Side-chain changes in a minibinder against a Gemmataceae protein

The target was the gamma-butyrobetaine hydroxylase-like N-terminal domain-containing protein from Gemmataceae.

Target sequence: MATAASPTALRREGDGLRIDWADGASTFTAWRTLRKACPCAACTEDGKKPPDPFRVLTPQEAAAGPPAPTAMRPVGRYAYQIEWNDGHDTGIYPLELLRRLGEMTNSQ

Starting minibinder sequence: SELERIYRRLKMEYNWLLRKYEMYNDPTQLKLMKDKNGNEVWRPVPLTKAEKKEAKRMRKIVKKMIKITYKLIKIYEKLVKKENQ

Computed backbone of the complex, before any changes:
């Protein structure tokens, strides 16, 4: 595909996100994979640094179980914002990223 | 340089704020619902009055942040240009 097709459905499947695409493809991405791949500036910066052993977790981060979405919102026609159970809400996932992540796991 | 790093950070923040403004300008929330076959599907739902009011408030805040961030980008653009002379 030269560009990502539009999603036709977003479904919860087990511990992840199933997306049906207009070109007929179907992709699955685990929530933990989506959370780790969060493209926001803070998560991008954290991935470039050694872990900070002195970072203080918020109460919500400390109490969070496995990653799970608490909200999803479309951003135009090109992305989705996902809010997480650890309180993280700055992740805006372009469709291209969602497609790429799903294709990586589908080829396992 | 430090000035170039701050300039790049401001541009990243500006782009993120534009996306956030778009989200609040045409707000939609998806709710997880079951279809006839029991599959769980995210579907758009109308916002409540409270959610609409909050979206309006956030849109105003983000718009102000965009204006401030743009002004800072212009200042640092000049400083980086002067540093490179």
């Amino acid at each position: 595909m030269a560009t990502a097709a539009s999603p036709t459905a977003l479904r919860r499947e087990g511990d992840g996100l199933r997306i049906d695409w207009a070109d007929g493809a179907s992709t699955f991405t685990a929530w933990r994979t989506l959370r780790k791949a969060c493209p926001c500036a803070a998560c991008t910066e954290d991935g470039k640094k050694p872990p900070d052993p002195f970072r203080v977790l918020t109460p919500q981060e400390a109490a969070a179980g496995p990653p799970a979405p608490t909200a999803m919102r479309p951003v135009g026609r090109y992305a989705y914002q996902i809010e997480w159970n650890d309180g993280h809400d700055t992740g805006i996932y372009p469709l291209e990223l969602l497609r790429r992540l799903g294709e990586m796991t589908n080829s396992q | 340089s430090e000035l170039e790093r701050i300039y790049r950070r401001l541009k990243m923040e500006y782009n993120w704020l534009l996306r956030k403004y778009e989200m609040y300008n045409d707000p939609t929330q998806l709710k997880l619902m079951k279809d006839k076959n029991g599959n769980e599907v995210w579907r758009p739902v109308p916002l409540t009055k409270a959610e609409k009011k909050e979206a309006k408030r956030m849109r105003k805040i983000v718009k102000k942040m965009i204006k401030i961030t743009y002004k800072l980008i212009k200042i640092y653009e000049k400083l980086v240009k002067k540093e490179n002379q």

All structures and binding effects here were predicted by a model rather than measured, so experiments might show something different.

Let's talk about E22D. In the binder's first helix, E22 lay against target Y78 and hydrogen-bonded to it. The change was predicted to help binding, and this variant became the parent, the best design so far and the basis for the next round. D22 kept both interactions, so the shorter side chain may have supplied the same carboxylate with less flexibility to lose on binding.

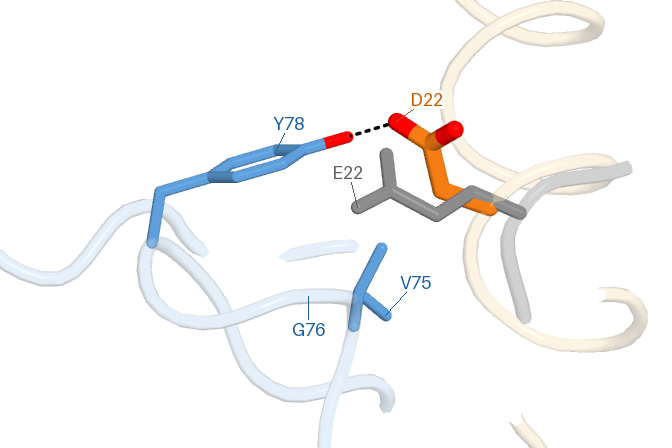
E22D beside target V75, G76 and Y78, with the old side chain gray, the new one orange and target residues blue. Dashes in these pictures mark polar contacts in a single prediction; the text goes by what most predictions agree on, which may be fewer bonds.

Round two tried W42Q in the binder's second strand. W42 made a backbone hydrogen bond with target L10 and nestled among target L10, R11, R12, L17, W31, P69 and M72. Against the parent, W42Q lost heavily on predicted binding and was dropped. The variant could not be placed reliably on the target. Glutamine was probably too small and polar for this largely hydrophobic pocket.

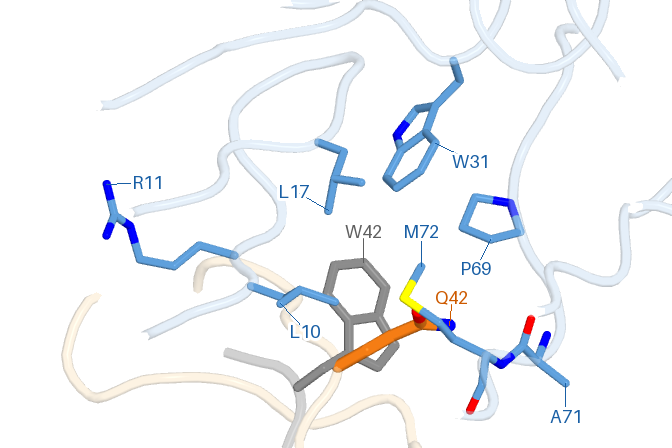
W42Q laid onto the parent's pose, with target L10, R11, L17, W31, P69, A71 and M72.

L30A came next, in the binder's first strand, where L30 touched target M72, P74 and Y80 and shared a backbone hydrogen bond with M72. The variant was predicted to bind far worse, and leucine stayed. No trustworthy bound arrangement emerged. Alanine can make the same backbone bond, which pointed to lost hydrophobic bulk as the likely cause.

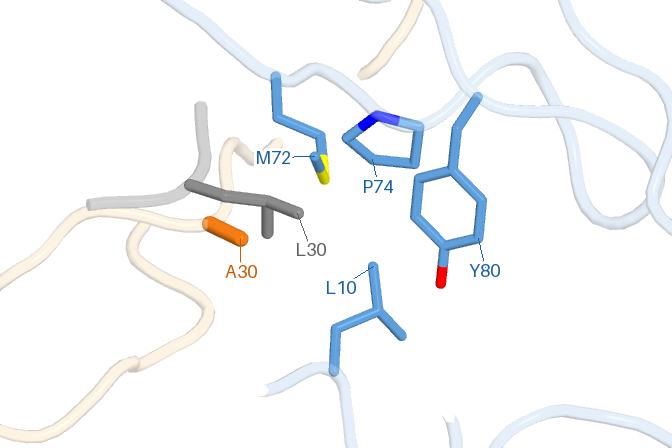
L30A laid onto the parent's pose, with target L10, M72, P74 and Y80.

D22N altered the helix aspartate that hydrogen-bonded to target Y78. The calculation suggested poorer binding, so the parent stood. N22 only grazed Y78, and binder R19 also lost its packing there. Asparagine is about the size of aspartate but neutral, so the charged carboxylate seemed the better partner for the tyrosine hydroxyl.

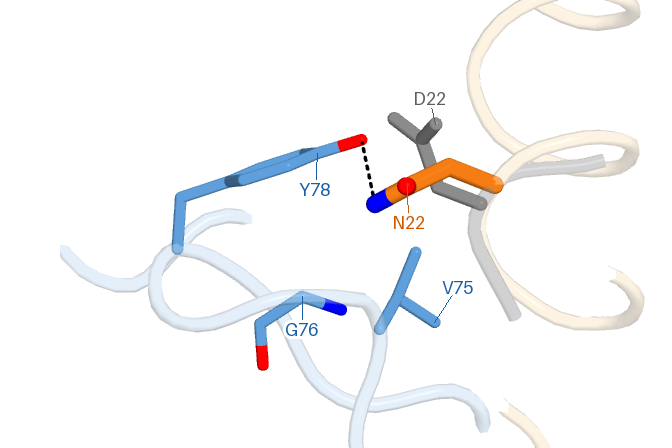
D22N near target V75, G76 and Y78.

Now consider W42K, which replaced the strand tryptophan in the pocket lined by target L17, W31 and their neighbors. It was predicted to hurt binding severely and was discarded. Again the model found no dependable placement. Lysine is long, but it presumably could not stand in for a broad ring, and its charge would be costly to bury.

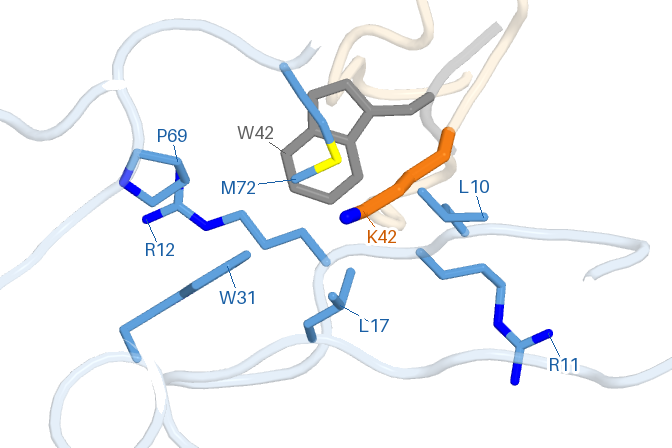
W42K laid onto the parent's pose, with target L10, R11, R12, L17, W31, P69 and M72.

Round six made V41N in the second strand, where binder V41 rested on target R11. Against the parent, the prediction was roughly a tie, and valine stayed. N41 also rested on R11, suggesting that this contact did not need a hydrophobic side chain.

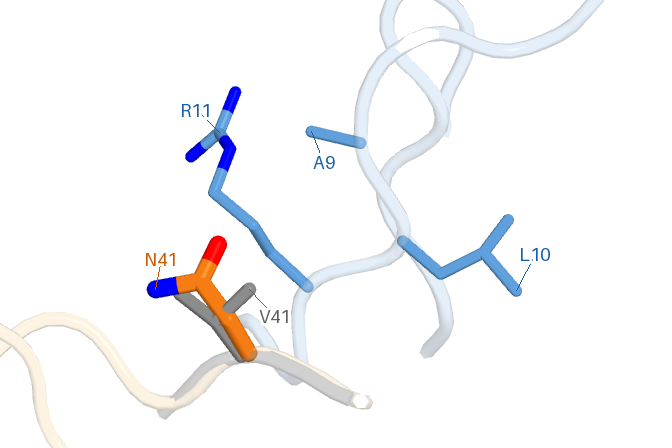
V41N beside target A9, L10 and R11.

R19M changed a first-helix arginine that lay against target Y78 and I92. The variant was predicted to bind better and became the parent, carrying E22D with it. M19 touched the same residues. An aromatic ring and a branched hydrocarbon offer a largely nonpolar surface, which methionine could probably cover without the cost of drawing a charge out of water.

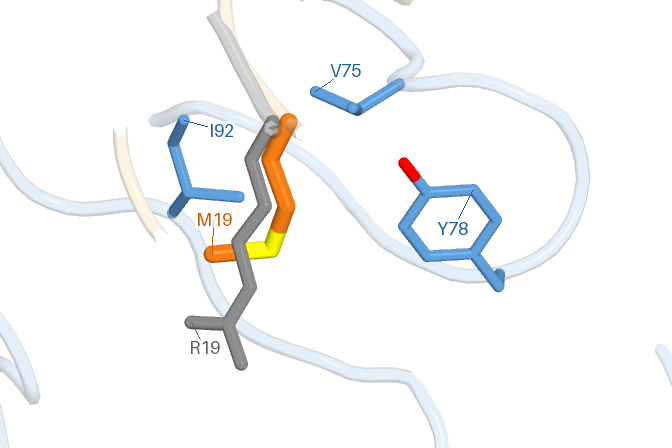
R19M with target V75, Y78 and I92.

Q29E fell in the first strand, where binder Q29 only brushed target M72 and R73. Modelling suggested essentially unchanged binding, and the change was not kept. E29 packed against R73 and formed a salt bridge with it. Such pairs often gain little near a surface, perhaps explaining the tie, since water already serves both charges well.

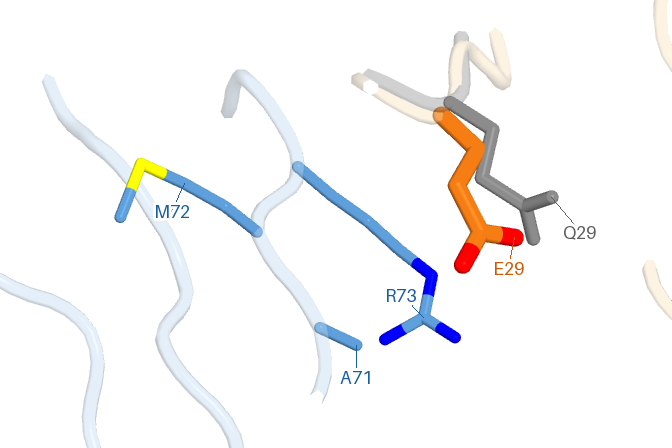
Q29E near target A71, M72 and R73.

Take T28I, in the same strand, where the threonine sat against target P74. It made no appreciable difference to predicted binding, so the parent remained. I28 still met P74, and binder Y24 gained contact with target R73. Exchanging the hydroxyl for more hydrocarbon on a similarly branched side chain apparently added little.

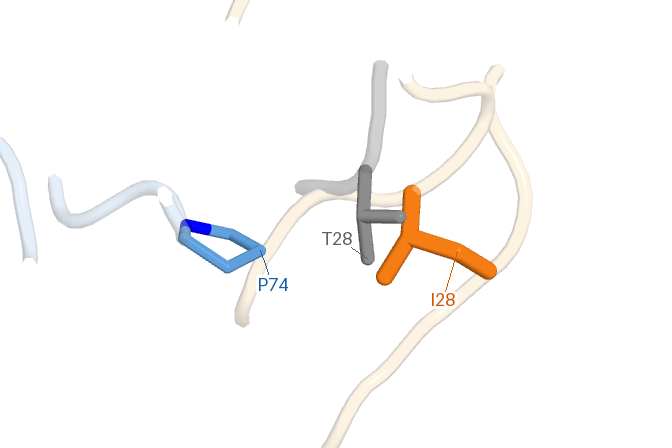
T28I beside target P74.

Round ten tried R9L in the first helix, where binder R9 touched target A41. It came out about level with the parent in predicted binding and was set aside. L9 leaned on target E45 instead, while binder R8 gained a salt bridge to E45 but also approached the positive charge of target K48. That attraction and repulsion may have offset each other.

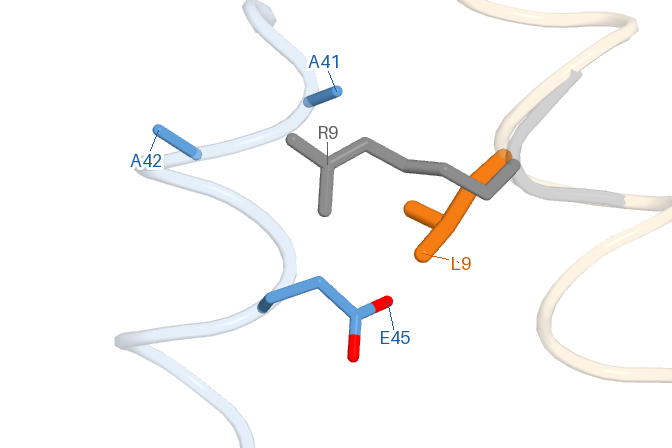
R9L with target A41, A42 and E45.

Q29Y returned to the strand glutamine that skimmed target M72 and R73. The variant was expected to bind about as well as the parent and was not adopted. Y29 settled against R73, but binder L30 lost its backbone hydrogen bond to M72. As with glutamate, closer contact with R73 from this position seemed to bring no net benefit.

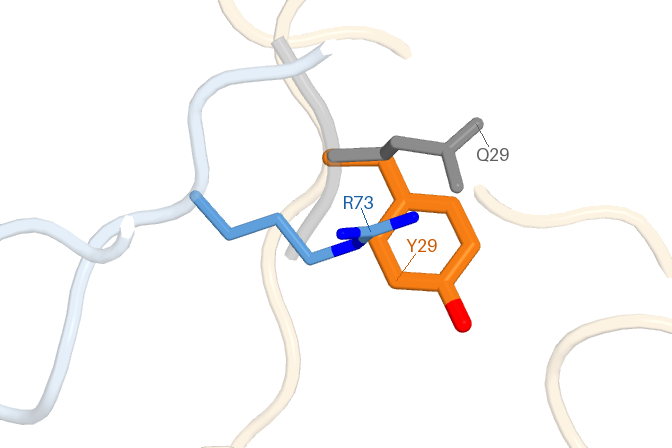
Q29Y beside target R73.

V41Y put a ring in place of the second-strand valine resting on target R11. The calculation suggested little change in binding, and valine again stayed. Y41 reached target A9 as well as R11, while binder T28 lost its packing against target P74. With valine, asparagine and tyrosine all alike, position 41 appeared tolerant of both size and polarity.

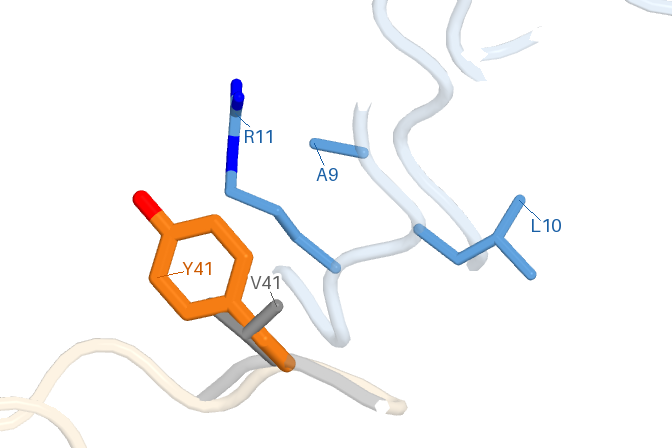
V41Y with target A9, L10 and R11.

Let's turn to T28Y, at the first-strand threonine touching target P74. It was predicted to help binding and was carried forward in the new parent. Y28 itself only brushed P74, binder D26 gained packing on that proline, and the backbone hydrogen bond between binder L30 and target M72 disappeared. A local rearrangement may have helped, but the contacts did not clearly explain the gain.

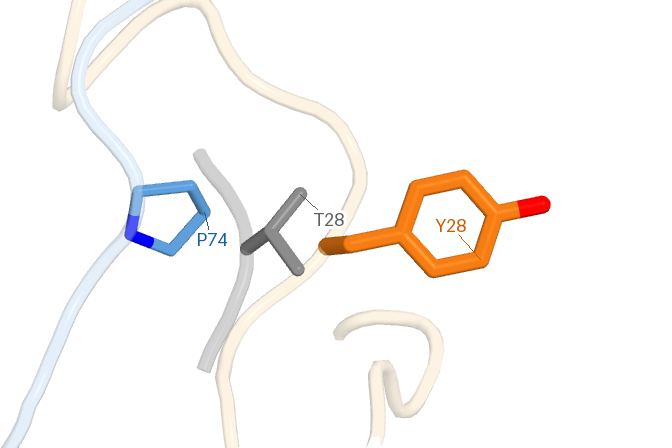
T28Y beside target P74.

Round fourteen made D26M in the binder loop before the first strand, where the aspartate now lay against target P74. Against the parent, D26M won on predicted binding and took its place. M26 kept the P74 contact and extended to target G76. Proline and glycine offer no charge to complement an aspartate, so a neutral residue reaching both plausibly suited this patch better.

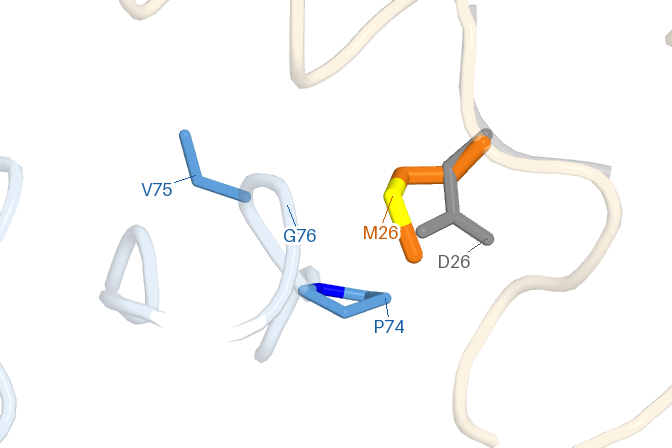
D26M with target P74, V75 and G76.

D22Y exchanged the helix aspartate bonded to target Y78 for a tyrosine. The variant was predicted to bind far worse and was rejected. Y22 lost the Y78 interactions and made only glancing contact with target V75 and G76, although binder M19 gained packing on V75. The site evidently preferred a short acidic group, and the ring may have been too bulky to fit.

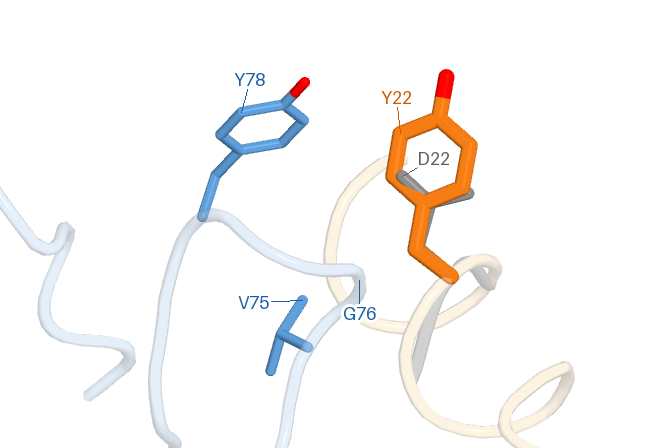
D22Y near target V75, G76 and Y78.

L18I altered a first-helix leucine that scarcely reached target Y78. Modelling suggested about the same binding, so the parent stood. I18 was just as peripheral, which probably explained why moving the side chain's branch point mattered so little.

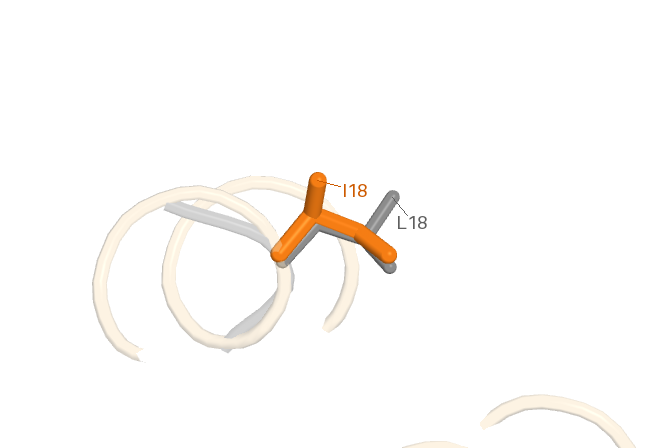
L18I, with no target residue close enough to be drawn.

Next consider K20R, in the same helix, where the lysine lay against target I92. It left predicted binding about where it was, and lysine was retained. R20 made only light contact with target Q81, D89 and I92. The swap preserved a long, positive side chain and formed no salt bridge to D89, so it likely offered nothing new.

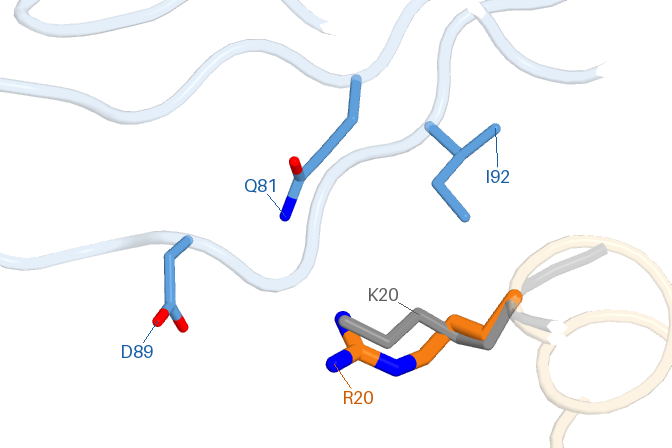
K20R near target Q81, D89 and I92.

M26T changed the loop methionine that covered target P74 and G76. Against the parent, it roughly tied on predicted binding, and methionine stayed. T26 touched P74 and hydrogen-bonded to the backbone of G76, while binder R9 gained a salt bridge with target E45. These polar contacts may have made up for the smaller side chain, or a neutral residue engaging G76 may simply have been enough.

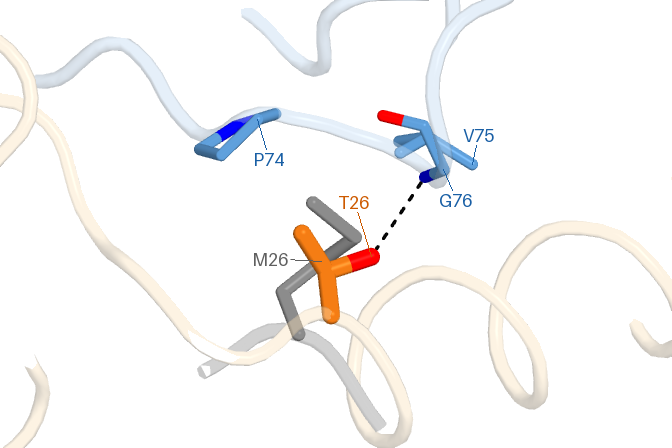
M26T with target P74, V75 and G76.

The best design overall was R19M/E22D/D26M/T28Y, which was predicted to bind far better than the start and had a confidently modelled interface.

Final sequence: SELERIYRRLKMEYNWLLMKYDMYNMPYQLKLMKDKNGNEVWRPVPLTKAEKKEAKRMRKIVKKMIKITYKLIKIYEKLVKKENQ

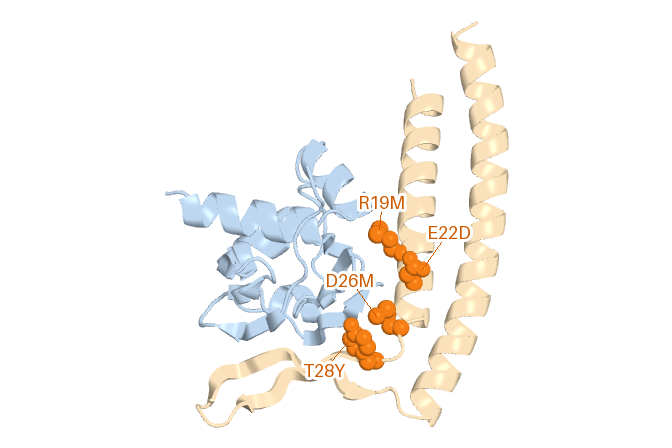
The whole final complex, with the target pale blue, the binder pale orange and the side chains changed by R19M/E22D/D26M/T28Y as orange spheres.

For this target, the predictions favored large hydrophobic anchors on the binder's strands: tryptophan at 42 in the pocket around target L10, L17, W31, P69 and M72, and leucine at 30 against target M72, P74 and Y80. On the helix, they favored a short acid at 22 to hydrogen-bond with target Y78, and methionine over arginine at 19 to cover target Y78 and I92. Near target P74, they preferred tyrosine at 28, for unclear reasons, and a neutral methionine or threonine at 26.

Other contacts in the final model went untested, including binder M12 on target A41 and T44, binder W16 on target T90 and I92, binder M23 on target R73, V75 and Q81, and binder L32 and E40 on target R12. Binder positions 9, 18, 20, 29 and 41 tolerated the changes tried, even though added contacts there brought no predicted gain. The changes to avoid, according to the predictions, were a polar or charged replacement for binder W42, trimming binder L30 to alanine, and giving up the carboxylate at 22, especially for a bulky ring.